The target was a DUF3558 domain-containing protein.

Target sequence: MIRVKRAVTTAAACLLTAAVAGCSAGEPYGYETPQDICGTAVEPDTIKPFLPPGMELKNLPHVPGSATSWGCNIKVDENLVLQVASERVGQGIDISDLADNGSLHLRNPKSETLERTSQLQIAEDGALMEIPCTGHGESYLVTKVVIGSPEHRAKSTEDQSAEITAFLRSYVPELVKQKCDA

Starting binder sequence: MRRFRIKDPEMFFRVLERIREFYRRRKIKYEIVGRKVDSKDGRNAKFILRASLEDGASYIFLKMNDGNPVLKWSDNSDLYDELEEELSDLVE

Every structure and binding effect described here was computed, and none was measured.

## Step 1: Positions 61 and 86

We began with two binder swaps, F to Y at position 61 and E to A at position 86. F61 rested against the target's D97 and L98, while the binder's E86 had no lasting contact. As for binding, the pair was predicted to loosen it. The variant could not be placed reliably, perhaps because the added hydroxyl suited L98's nonpolar surroundings poorly. The starting design remained the running best.

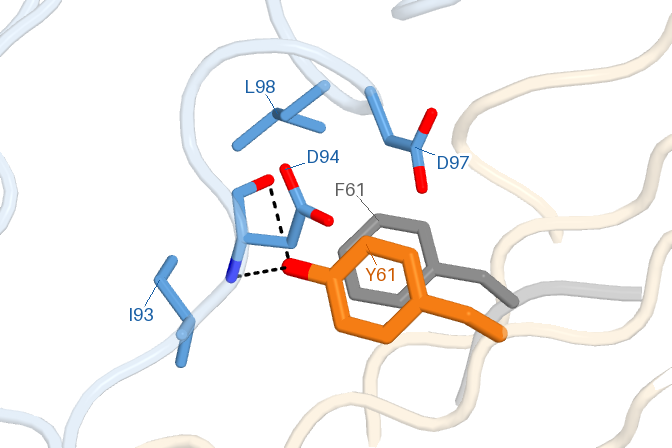
F to Y at position 61, with the old side chain gray, the new one orange, and target residues I93, D94, D97 and L98 blue. Each close-up shows one of several predicted models, with close polar atoms joined by dashes; the description keeps to bonds found in a majority of the models.

## Step 2: Positions 50 and 75

Next came R to Y at position 50 and D to T at position 75. R50 formed a salt bridge with target E87, and D75 lay against target Q91. Here the swaps lowered predicted binding and were dropped. No trustworthy complex emerged, so neither could be singled out, though tyrosine may have been too bulky beside E87.

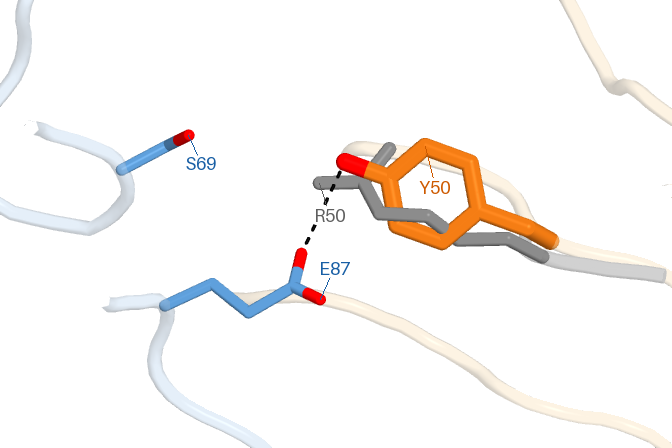
R to Y at position 50, beside target residues S69 and E87.

## Step 3: Positions 59 and 74

This step paired Y to H at position 59 with S to A at position 74. Y59 hydrogen-bonded to target E87 and nestled against it, V89, I93 and L98, while S74 bonded to the target's G92 backbone. With these in place, the binder was expected to bind far worse, and both were discarded. Its position became uncertain. Histidine probably covered less of the hydrophobic patch, and alanine lacked serine's hydroxyl.

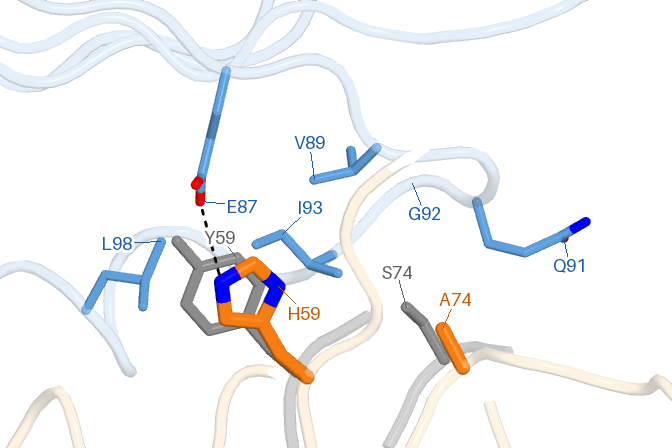
Y to H at position 59 and S to A at position 74, with target residues including E87, V89, G92, I93 and L98.

## Step 4: Positions 57 and 74

Then came A to P at position 57 and S to D at position 74. A57 shared a backbone hydrogen bond with target R88, and S74 bonded to target G92. These swaps strongly disfavored modelled binding and were not kept. There was no dependable structure to inspect, but proline lacks a backbone NH and fits strands badly, so it may have disrupted the pairing with R88.

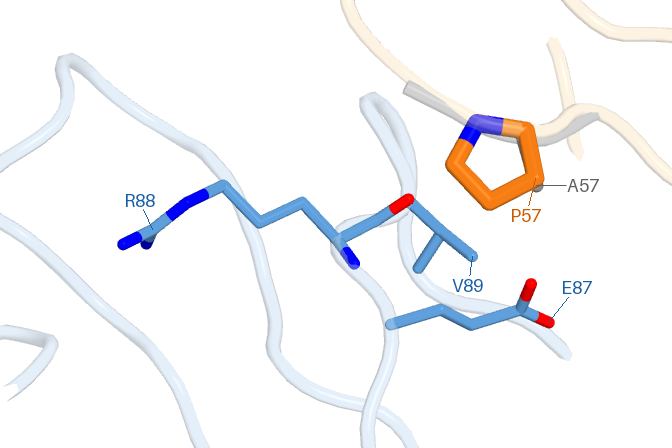
A to P at position 57, overlaid on the earlier pose beside target residues E87, R88 and V89.

## Step 5: Positions 61 and 86 again

The swaps were F to Q at position 61, the ring against target D97 and L98, and E to S at position 86, which had no regular partner. The prediction was for looser binding, so the starting design stood. The binder found no convincing placement. Losing a nonpolar ring beside L98 was a plausible cause, though it was not tested alone.

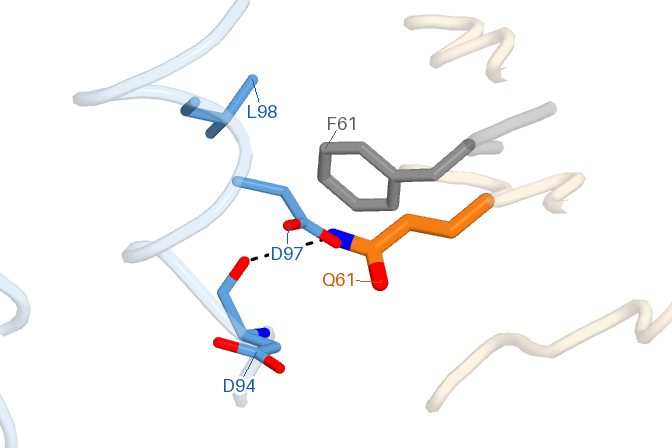
F to Q at position 61, near target residues D94, D97 and L98.

## Step 6: Position 73

A single swap followed, W to I at position 73, a strand residue with no consistent target contact. Here the change greatly raised predicted binding, giving a new running best. I73 only grazed target Q91, but the binder's S74 and D75 gained hydrogen bonds to that glutamine, one involving backbone. The benefit was probably indirect, with a smaller, strand-friendly side chain letting the neighboring loop settle.

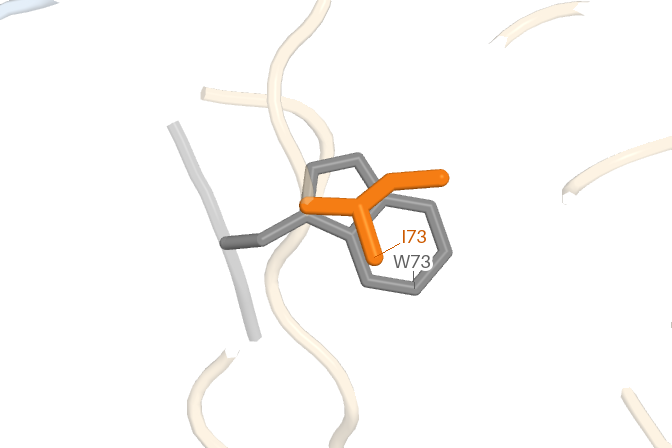
W to I at position 73, with no target residue near enough to be drawn.

## Step 7: Positions 46 and 50

On that background came K to M at position 46 and R to H at position 50. K46 leaned on target D97 and bonded to the backbones of D97 and D100, while R50 paired with target E87. With both swaps, the binder was expected to bind about the same, and the running best stayed.

M46 made no stable contact, and H50 hydrogen-bonded to E87. The binder's N76 left target Q91, but its K63 gained a salt bridge to D97, possibly offsetting the losses.

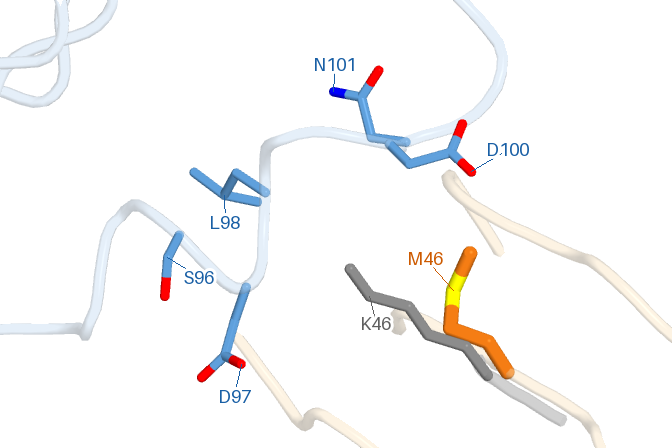
K to M at position 46, with target residues including D97, D100 and N101.

## Step 8: Positions 26 and 61

This step combined R to N at position 26 with F to Q at position 61. R26, on a helix, had no lasting contact, while F61 touched target I93, D97 and L98. The pair heavily disfavored computed binding and was rejected.

Q61 instead lay against target D94 and bonded to its backbone, and N26 remained unengaged. Other contacts shifted, with hydrogen bonds to target G90, Q91 and D100 lost despite gains at S103 and D97. Once more, the likely cost was lost hydrophobic packing.

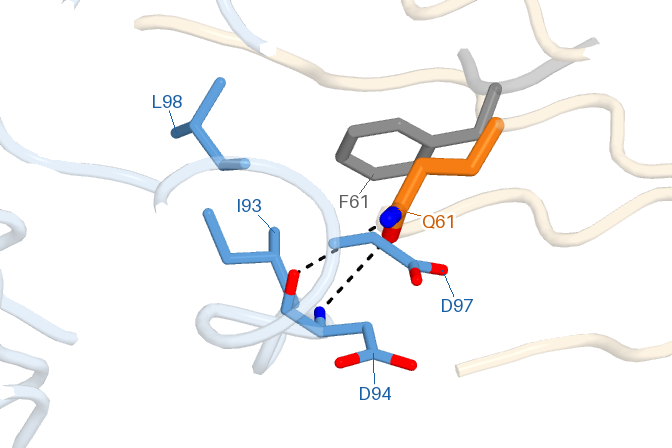
F to Q at position 61, among target residues I93, D94, D97 and L98.

## Step 9: Positions 54 and 76

Two loop swaps followed, E to P at position 54 and N to D at position 76. E54 brushed target T68, and N76 rested on target Q91. This variant was predicted to bind much more loosely and was set aside.

P54 still brushed T68, but D76 hardly reached Q91. Two hydrogen bonds to Q91 disappeared, as did binder M1's contact with target I93. The new charge may have unsettled the loop facing Q91, or proline may have strained the fold.

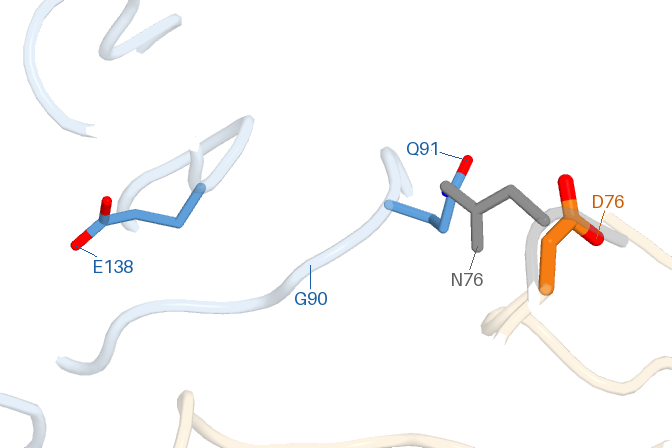
N to D at position 76, near target residues G90, Q91 and E138.

## Step 10: Positions 2 and 50

Next were R to K at position 2, which had no steady partner, and R to H at position 50, which had the salt bridge to target E87. Here the swaps raised modelled binding, and both entered the running best.

H50 hydrogen-bonded to E87, K2 stayed unengaged, and binder S74 lost its bond to target Q91. Those contacts did not explain the gain, and neither swap could take the credit alone.

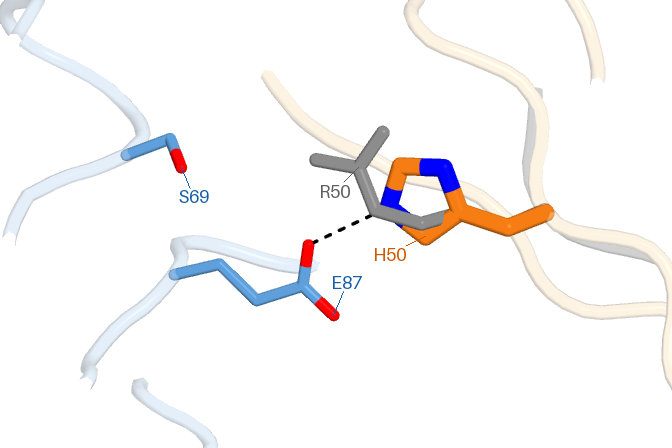
R to H at position 50, beside target residues S69 and E87.

## Step 11: Position 57

The next swap was A to E at position 57, whose backbone now paired with target R88 and G90. With glutamate in place, the binder was expected to bind far worse, so alanine stayed. No reliable arrangement was found. A longer, acidic side chain probably crowded the backbone pairing or was repelled by target E87.

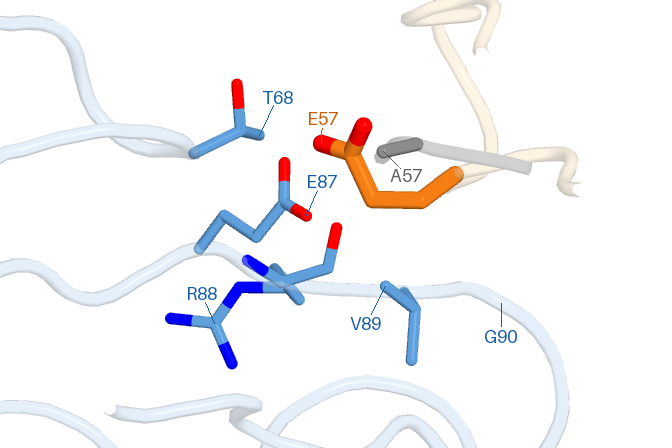
A to E at position 57, overlaid on the earlier pose with target residues including E87, R88 and G90.

## Step 12: Positions 34 and 59

Then came G to H at position 34 and Y to L at position 59. G34 skimmed target N101 and G102, while Y59 bonded to target E87 and covered V89, I93 and L98. Together the swaps strongly disfavored predicted binding and were dropped. The complex was too uncertain to interpret. Leucine may have been a poor substitute for a ring with a hydroxyl, although added bulk at position 34 could also have mattered.

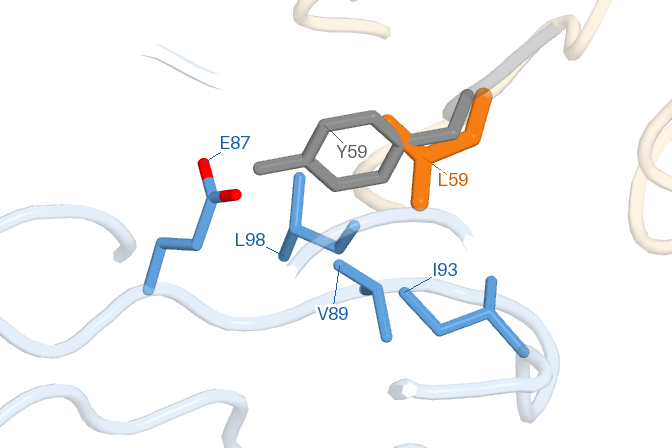
Y to L at position 59, overlaid on the earlier pose with target residues E87, V89, I93 and L98.

## Step 13: Position 48

This swap was I to T at position 48, which sat against target L98 and N101. Computed binding was about level with the running best, which kept its isoleucine. T48 touched those residues and D97 only lightly, but binder K46 gained packing and a salt bridge with target D100, which may have compensated.

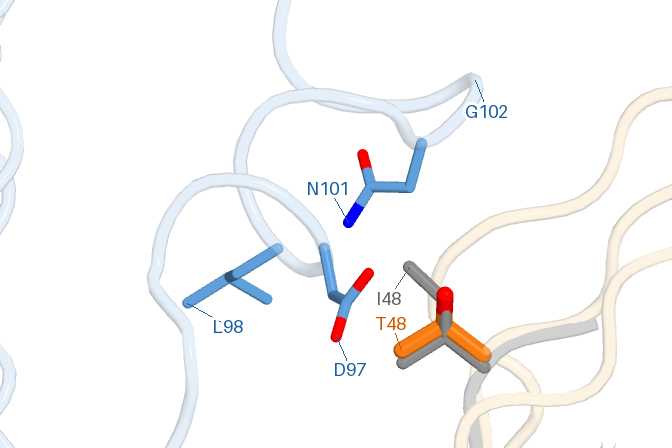
I to T at position 48, near target residues D97, L98, N101 and G102.

## Step 14: Positions 59 and 61

Two rings changed together, Y to S at position 59 and F to Y at position 61. Between them they had contacted target E87, V89, I93, D97 and L98. Here the swaps sharply lowered predicted binding, and neither was retained. No credible placement resulted. Serine likely left the hydrophobic patch uncovered, while tyrosine added polarity next to it.

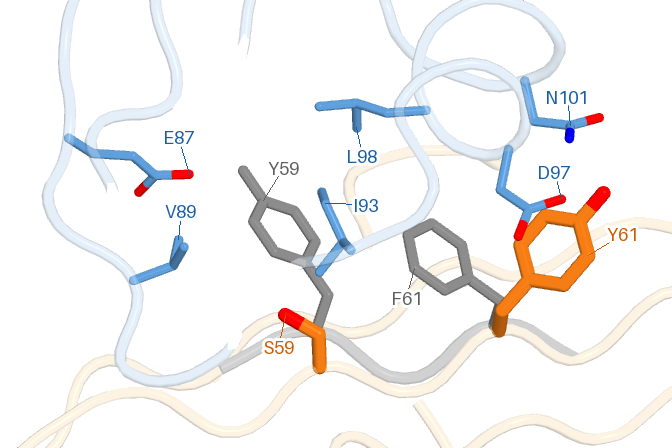
Y to S at position 59 and F to Y at position 61, overlaid on the earlier pose with target residues including E87, V89, I93 and L98.

## Step 15: Positions 35 and 46

This step brought R to E at position 35 and K to V at position 46. R35 grazed target N101, and K46 now rested against it. With both in place, the binder was expected to bind better, and it became the running best.

E35 and V46 touched N101 much as before. Elsewhere, binder V33 gained backbone hydrogen bonds with target S103, and binder K36 bonded to the target's D100 backbone, while some contacts with target G90, Q91 and D97 were lost. Strand-favoring valine, reduced positive charge, or both may have helped this edge of the sheet settle.

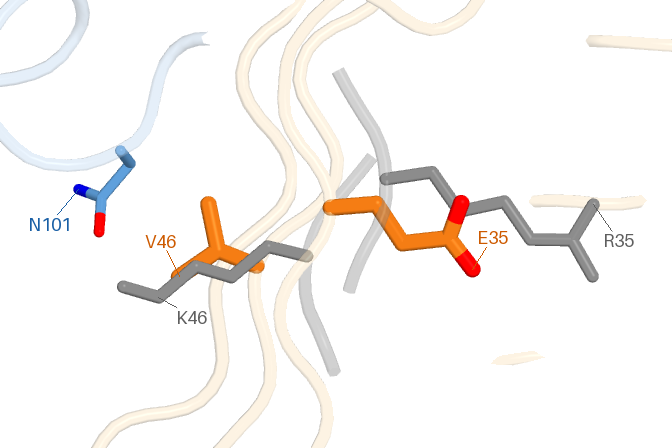
K to V at position 46 and R to E at position 35, beside target residue N101.

That design was the best overall, predicted to bind far better than the start. It carried R to K at position 2, R to E at position 35, K to V at position 46, R to H at position 50 and W to I at position 73.

Final binder sequence: MKRFRIKDPEMFFRVLERIREFYRRRKIKYEIVGEKVDSKDGRNAVFILHASLEDGASYIFLKMNDGNPVLKISDNSDLYDELEEELSDLVE

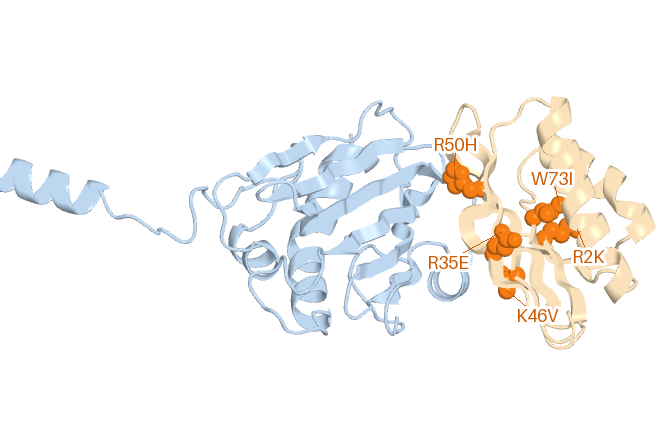
The final complex, with the target pale blue, the binder pale orange, and side chains that differ from the start as orange spheres.

So what did this target want? The predictions favored an aromatic center, with binder Y59 and F61 covering target V89, I93 and L98, and the tyrosine bonding to E87. They favored small alanine at position 57 for backbone pairing with target R88, and a hydrogen-bond donor at position 50 facing E87, where histidine sufficed.

Around that center, the favored binder held target Q91 through D75, apparently helped by isoleucine at position 73. Its K63 and K72 met target D97 and D94, while its V33 and K36 secured target S103, D100 and N101. Positions 46 and 48 were more forgiving, ending as valine and isoleucine.

The predictions argued against glutamate at position 57. They also discouraged proline there, replacing Y59, a more polar residue at position 61 and aspartate at position 76, though each of those was seen only alongside another swap.